# Side-chain changes in an antibody Fv against a bacterial acyltransferase

The target is an acyltransferase from the Pseudomonadaceae, or possibly one domain of it. The binding site spans a leucine-bearing loop, a strand with both nonpolar and charged side chains, and neighbouring helices.

Target sequence: MDESFADLTLDGLPEPQLGQDLALRLEGLDALREHGVRLIGQASRQLSIQTPDLEAPLYDNLAVEAAIKRLLLGHPRHQVRILINDSALAMRQGHRLIALAQRLTSNLLIRRPPADQQPEGSCLIVDDQALLRRTGSAPTGFVRYGDRAAVKVQQQVFDRLWASSQPDQELRRMVL

Starting Fv: VH: QVQLQESGPGLVKPSQTLSLTCSFSGFSLPLSRISAGWIRQPSGKGLEWLAYINPSNITRYNPSLKSRLTISKDTSKNQVSLKITSVTAADTAVYFCAREYGGVLLYWGQGTLVTVSS VL: DIQMTQSTSSLSASVGDRVTITCRASQRVSNNLAWYQQKPGKAVKLLIYYASNLLSGVPSRFSGSGSGTDYTLTISSLQQEDFATYFCQQSYDLPKTFGQGTKLEIK

The predicted pose of the binder on its target:
């Protein structure tokens, strides 16, 4: 009779959907990863990721890799852009998204911001609808599943930083 | 059937430490994967959130009682505990535990009355 | 702290009535808002989460609406078992805070 409550207790509340007008406070790496995976898995056109070091606890997993691969292979205009402050740790760890970028060089793009313009924290933007933001080095932040106005503002910030950033030189050496 | 059951002393003298436990049963997830919190309600008054603990063992407390509260988890016993030090008559209330997710208090216990009196 | 205000502390209604209970936040809570039902001697029950989502197993006569700072709980056709106290609660920011409650009484 109450199997719907079993799904709720297994994963908590029914999964929030991309576009839903909802903001949640996130506490801990598990929460950040859960909602990041949920947002990325629902992406239909583009992802924009600003990150200090590609945050392995959040992004170095099979679910994220599969979702990005599916997104990029689904249409030639689909794109994932990553701004990374320092790629050295991700490269040493064999981060899955580094390896994927080496294979999908046209559509999974990685740049490094100038040293004096590198933001604190991180931000994930999904299509034109959702964002997940980590405000500092602590594993805390928030997610907005559907807030086109907030996303527009953050996308403009990302795009300006993207334009002033260069392809990451550490990654170029690895391709060779 | 999901159940939360509070257990407490009933009566506590002023200045002592109030200790409460909450037993979790019927959940499909282990307590190590569950966020839990405590709420209290003085007689005839509103609800006051006290604390939570999440699967990463991050704890958060209501600032108005922060220095007096400790929340902890015993996963081997499926129990969450709350301690309140230096109690006064103002701490007399019904105390509830709850399972929490995404800021929502999904399931509540029935509550246990604690009276602080000489 | 985000203050949650339920301007009506007590409300009288008859079985079959449409009832609305309001809740106002002192700042935007972005639909991180829940409604609970409390009856004496019973566990508190979650009714509505994220402002408008009905928890599975809660009767469809309950609904939630609102955005920003203003939220409502509606009971479309009041039943005998609905006489209780109703609380709103935000979790947009810590500490989590509740409205003072609206006691729904039979008349």

Residues are numbered sequentially along each chain, not by an antibody scheme. All structures and binding effects here are computed rather than measured. Each variant is built on and compared with the reference, the best design so far, which is initially the starting Fv.

## 1. Heavy Y107F

Heavy Y107, in CDR-H3, has no consistent contact with the target. The Y107F variant's predicted affinity stays about level with the reference, and the change is not kept. Phenylalanine grazes target D11, while light N31 loses a hydrogen bond to target D21. The hydroxyl appears to matter little in this design.

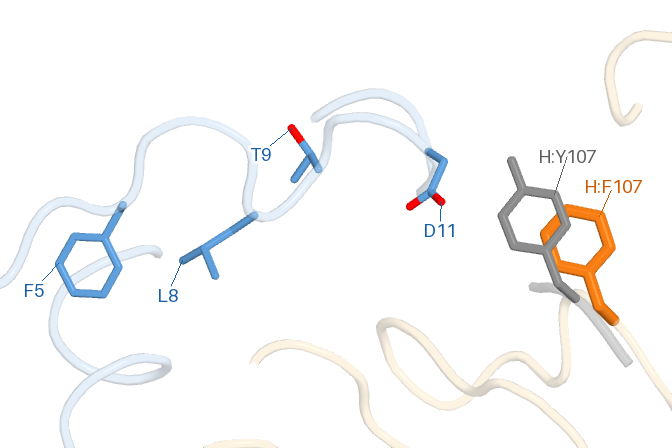
Heavy Y107F, with the old side chain in gray, the new one in orange, and target F5, L8, T9 and D11 in blue. Here and below, any dashes link polar atoms that lie close in one sampled model; only those that persist from model to model count as bonds in the text.

## 2. Light S91L

Light S91, in CDR-L3, only brushes target R25. With S91L installed, the Fv is predicted to be a far inferior binder. It has no reliable placement on the target, so new contacts cannot be assigned. Leucine may be too bulky for the space that serine occupies.

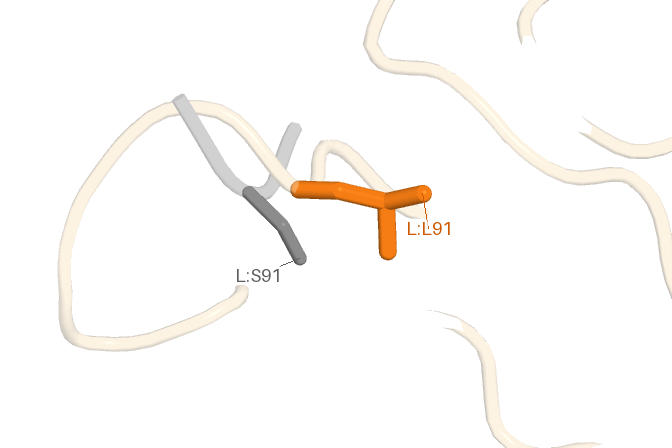
Light S91L, with no target residue near enough to be drawn.

## 3. Light Y50L

Light Y50, in CDR-L2, rests against target L13, L22 and L24. Y50L is expected to make the Fv bind much worse, and the modelled complex becomes uncertain. Leucine is also hydrophobic, so this cluster probably needs the reach or flat face of the ring as well.

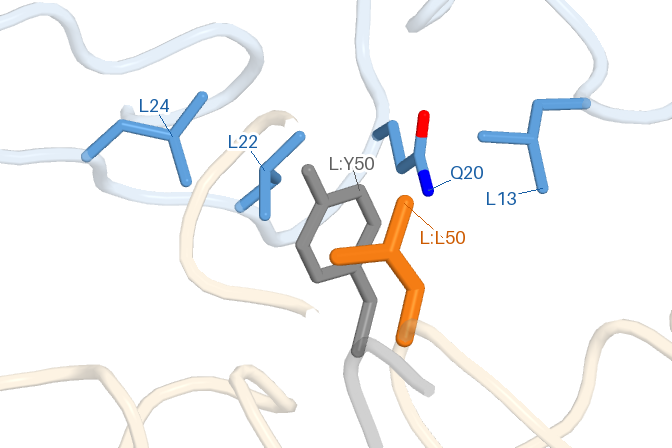
Light Y50L beside target L13, Q20, L22 and L24.

## 4. Light Y50A

Light Y50A cuts the same leucine-facing tyrosine back to a methyl group. Introducing it sharply lowers predicted affinity and leaves no dependable pose. Alanine presumably cannot cover the nonpolar surface that the ring buries.

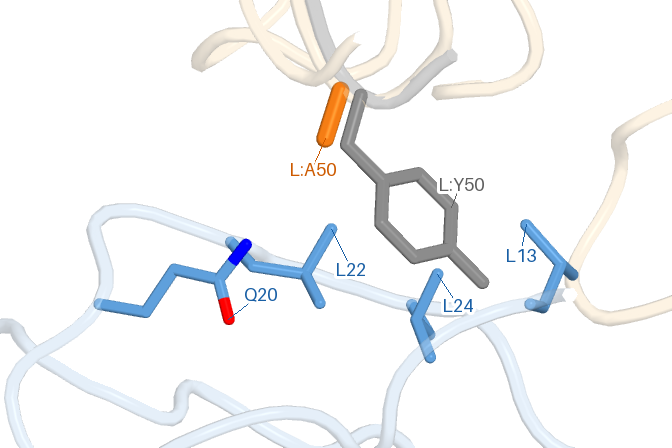
Light Y50A beside target L13, Q20, L22 and L24.

## 5. Heavy I58R

Heavy I58, in CDR-H2, makes glancing contact with target E27 and G28. I58R makes computed binding much weaker. Although arginine could in principle pair with E27, no convincing complex emerges. The slight original contacts do not explain so large a loss.

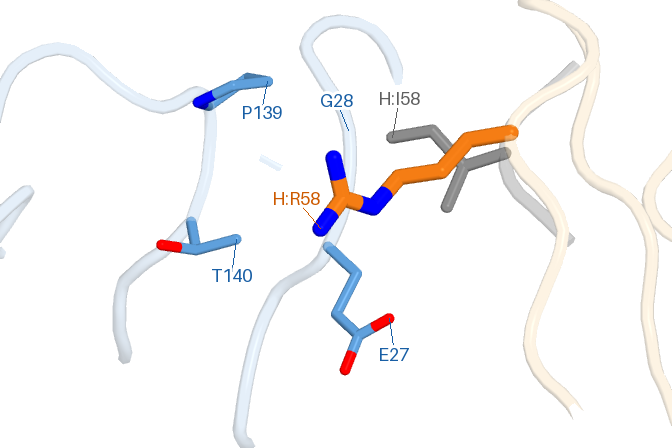
Heavy I58R near target E27, G28, P139 and T140.

## 6. Light Y49H

Light Y49 is a framework residue lying against target L13 and P14. The Y49H variant's predicted affinity sinks far below the reference. Its pose is unresolved, but the smaller, more polar histidine is plausibly a poor partner for leucine and proline.

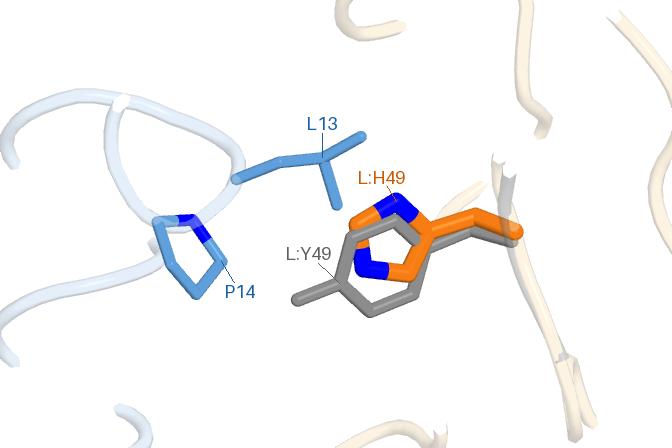
Light Y49H, laid onto the reference pose, with target L13 and P14.

## 7. Light Y50R

Light Y50R puts a long, charged side chain where tyrosine meets target L13, L22 and L24. With it installed, the Fv is expected to be a much poorer binder, and no trustworthy pose results. Burying a charge among leucines is probably costly, and all three replacements point to a need for the aromatic ring.

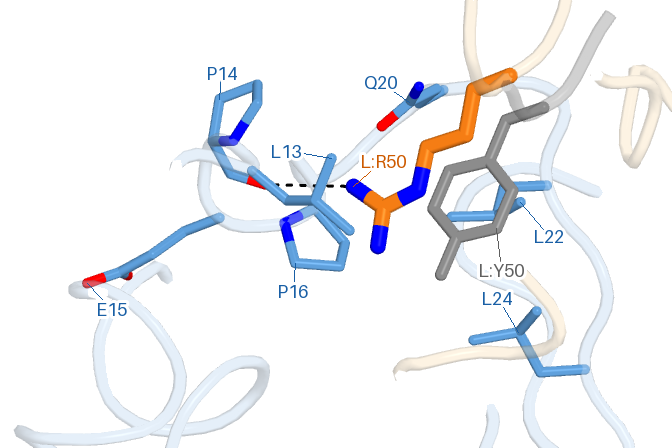
Light Y50R with target L13, P14, E15, P16, Q20, L22 and L24.

## 8. Light S30R

Light S30, in CDR-L1, forms a backbone-to-backbone hydrogen bond with target A23 and another hydrogen bond with target R144. S30R is predicted to make the Fv bind worse. The new contacts are uncertain, but exchanging a small partner of R144 for a positive charge could introduce repulsion.

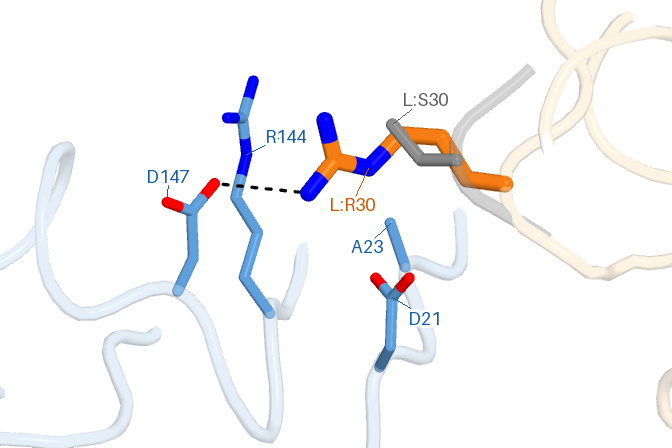
Light S30R near target D21, A23, R144 and D147.

## 9. Light L94Q

Light L94, in CDR-L3, leans on target R25. Introducing L94Q lowers modelled affinity, and the Fv can no longer be placed with confidence. Arginine has a hydrocarbon stem below its charged tip, which may suit leucine better than polar glutamine.

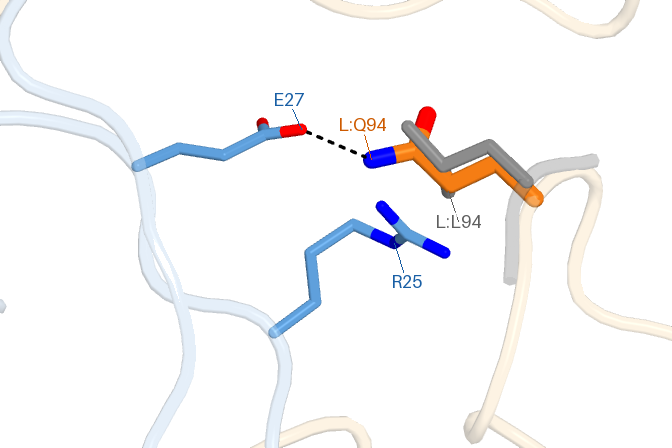
Light L94Q with target R25 and E27.

## 10. Light Y92H

Light Y92, in CDR-L3, covers target A23 and hydrogen-bonds to target R144. Y92H makes predicted binding far weaker, with no well-defined complex to inspect. One possibility is that the polar imidazole is poorly accommodated between a methyl group and a positive charge.

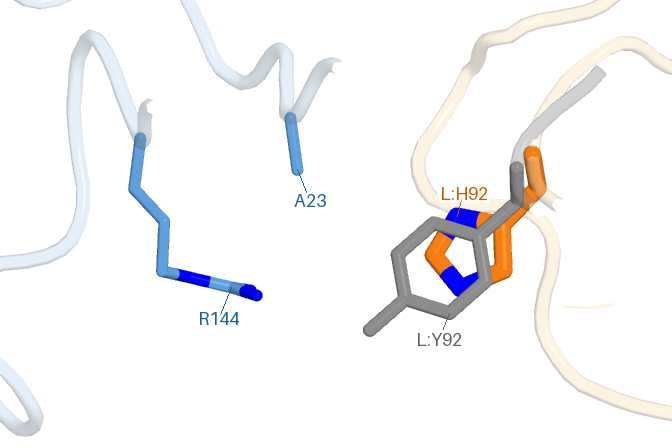
Light Y92H with target A23 and R144.

## 11. Light R28N

Light R28, in CDR-L1, forms a salt bridge with target D147 but also lies near the like charge of target R144. The R28N variant's computed affinity falls below the reference, which is still the starting Fv. The pose is unreliable, though the result suggests that the salt bridge is worth more than any relief from repulsion.

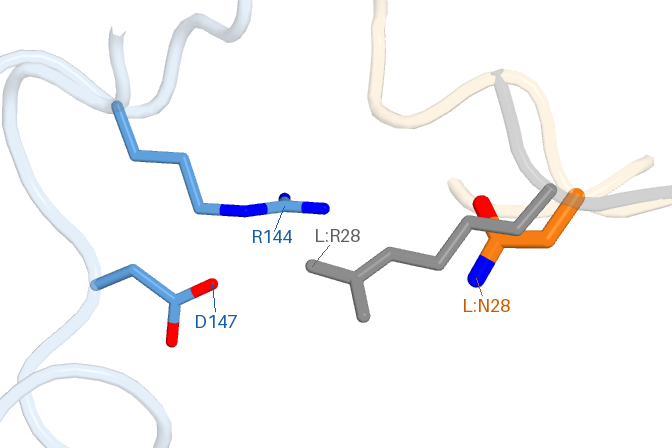
Light R28N, laid onto the reference pose, with target R144 and D147.

## 12. Heavy S56E

Heavy S56, in CDR-H2, just reaches target G28, L29 and D30. With S56E installed, the Fv is predicted to be a far superior binder and becomes the reference.

Glutamate packs against G28 and L29 and hydrogen-bonds to the backbone of L29 and D30. These two residues begin a helix, where free backbone NH groups commonly welcome a carboxylate. Such capping seems to outweigh both the nearby negative charge of D30 and the loss of a hydrogen bond from light N31 to target D21.

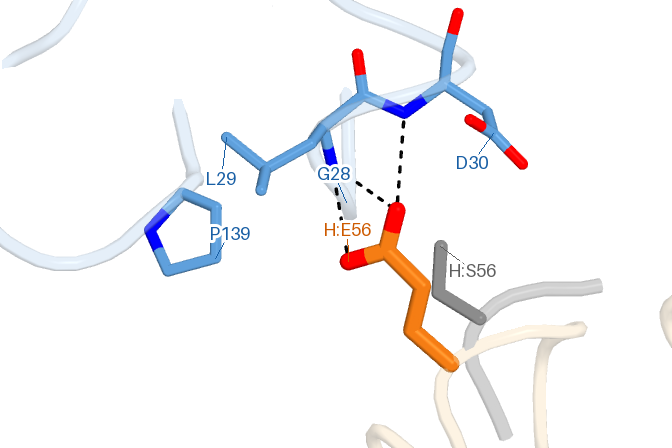
Heavy S56E with target G28, L29, D30 and P139.

## 13. Light D93N

Light D93, in CDR-L3, forms a salt bridge with target R25. D93N is expected to make the Fv bind worse than the new reference, so aspartate stays. Asparagine still hydrogen-bonds to R25. Because the two side chains are nearly the same shape, the missing charge is the likely cause.

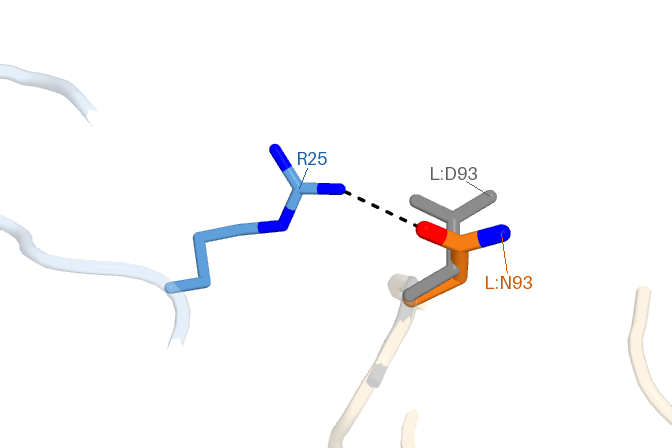
Light D93N with target R25.

## 14. Heavy G102Y

Heavy G102, in CDR-H3, has only marginal contact with target L24. Introducing G102Y raises predicted affinity, and the change joins heavy S56E in the reference.

Tyrosine settles against target L26, A31, E34 and H35 and hydrogen-bonds to E34. Elsewhere, heavy S28 gains a hydrogen bond to target D11, and heavy Y101 gains contact with target G12. Heavy E56 shifts its packing from target L29 to D30, and heavy Y52 loses its packing against target E27. The benefit probably comes from filling space between strand and helix that glycine leaves empty.

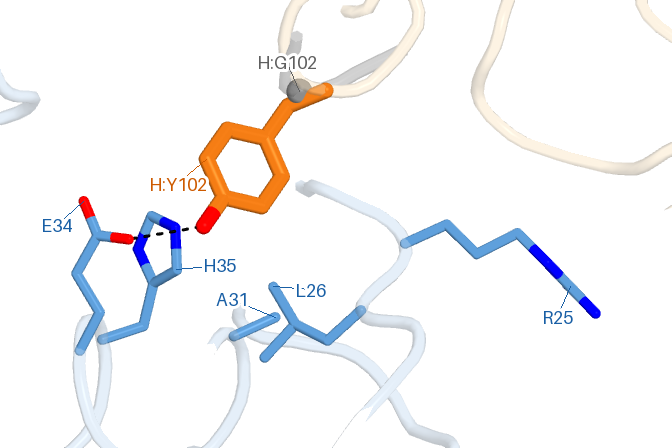
Heavy G102Y with target R25, L26, A31, E34 and H35.

## 15. Light Y92V

Light Y92V replaces the tyrosine that contacts target A23 and R144 with a small, branched side chain. It makes essentially no difference to modelled binding, and the reference keeps tyrosine. Valine only skims target A23 and R25 and cannot form the hydrogen bond to R144. Ring and bond thus look dispensable, and the earlier histidine result may reflect polarity, although it comes from a different reference.

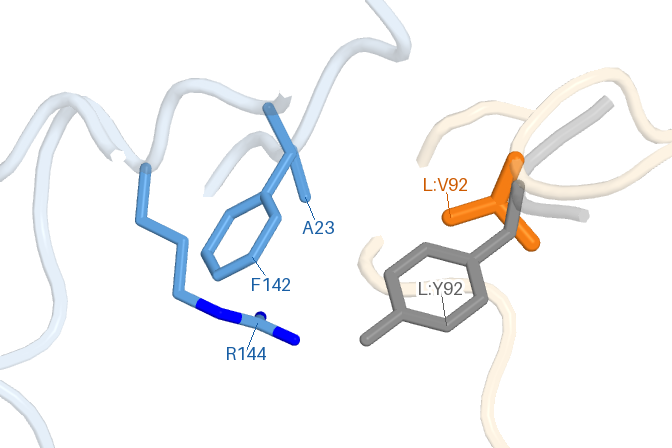
Light Y92V with target A23, F142 and R144.

## 16. Heavy N54E

Heavy N54, in CDR-H2, hydrogen-bonds to the backbone of target E27. The N54E variant's predicted affinity drops far below the reference, and its pose is uncertain. Glutamate lacks asparagine's side-chain hydrogen-bond donor and may also be repelled by target E27 and heavy E56.

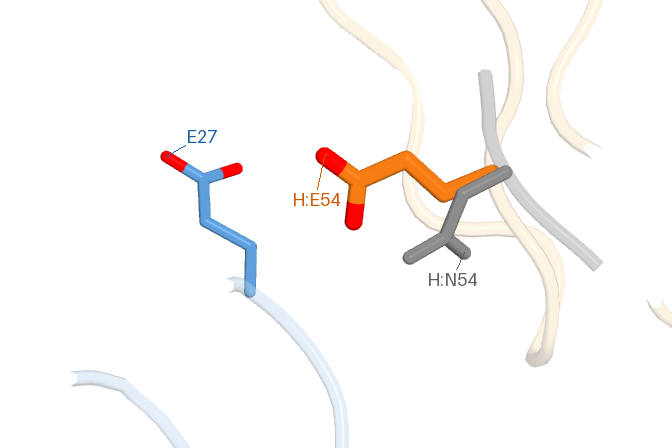
Heavy N54E with target E27.

## The best design

The best design carries heavy S56E/G102Y with an unchanged light chain, and is predicted to bind far better than the starting Fv.

Final Fv: VH: QVQLQESGPGLVKPSQTLSLTCSFSGFSLPLSRISAGWIRQPSGKGLEWLAYINPENITRYNPSLKSRLTISKDTSKNQVSLKITSVTAADTAVYFCAREYYGVLLYWGQGTLVTVSS VL: DIQMTQSTSSLSASVGDRVTITCRASQRVSNNLAWYQQKPGKAVKLLIYYASNLLSGVPSRFSGSGSGTDYTLTISSLQQEDFATYFCQQSYDLPKTFGQGTKLEIK

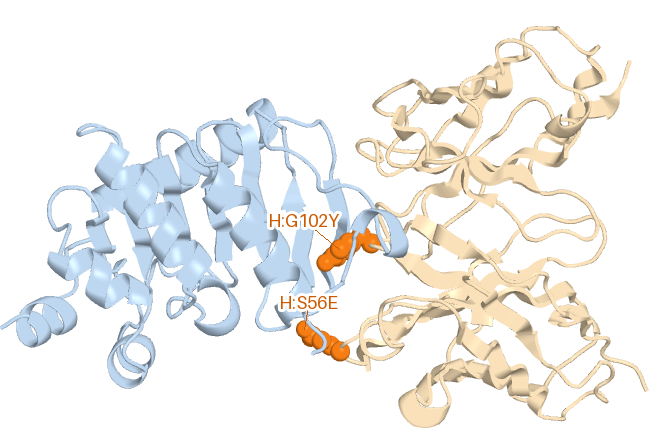
The final complex, with the target in pale blue, the Fv in pale orange and the heavy S56E/G102Y side chains as orange spheres.

## What this target wants from a binder

On the heavy chain, the predictions favor glutamate at 56 to meet the backbone of target L29 and D30, and tyrosine at 102 to lie against target L26, A31, E34 and H35. They also favor keeping a neutral amide at 54 for the backbone of target E27.

On the light chain, they favor tyrosines at 49 and 50 over the nonpolar patch around target L13. Arginine at 28 and aspartate at 93 complement target D147 and R25, with a small polar residue preferred at 30 and a nonpolar one at 94. Light 92 accepts tyrosine or valine, and heavy 107 tyrosine or phenylalanine.

The predictions disfavor nonaromatic residues at light 50, histidine at light 49 or 92, and leucine at light 91. Added charge needs the right setting: glutamate is favored at heavy 56 but not at heavy 54, and arginine is disfavored at both light 30 and heavy 58.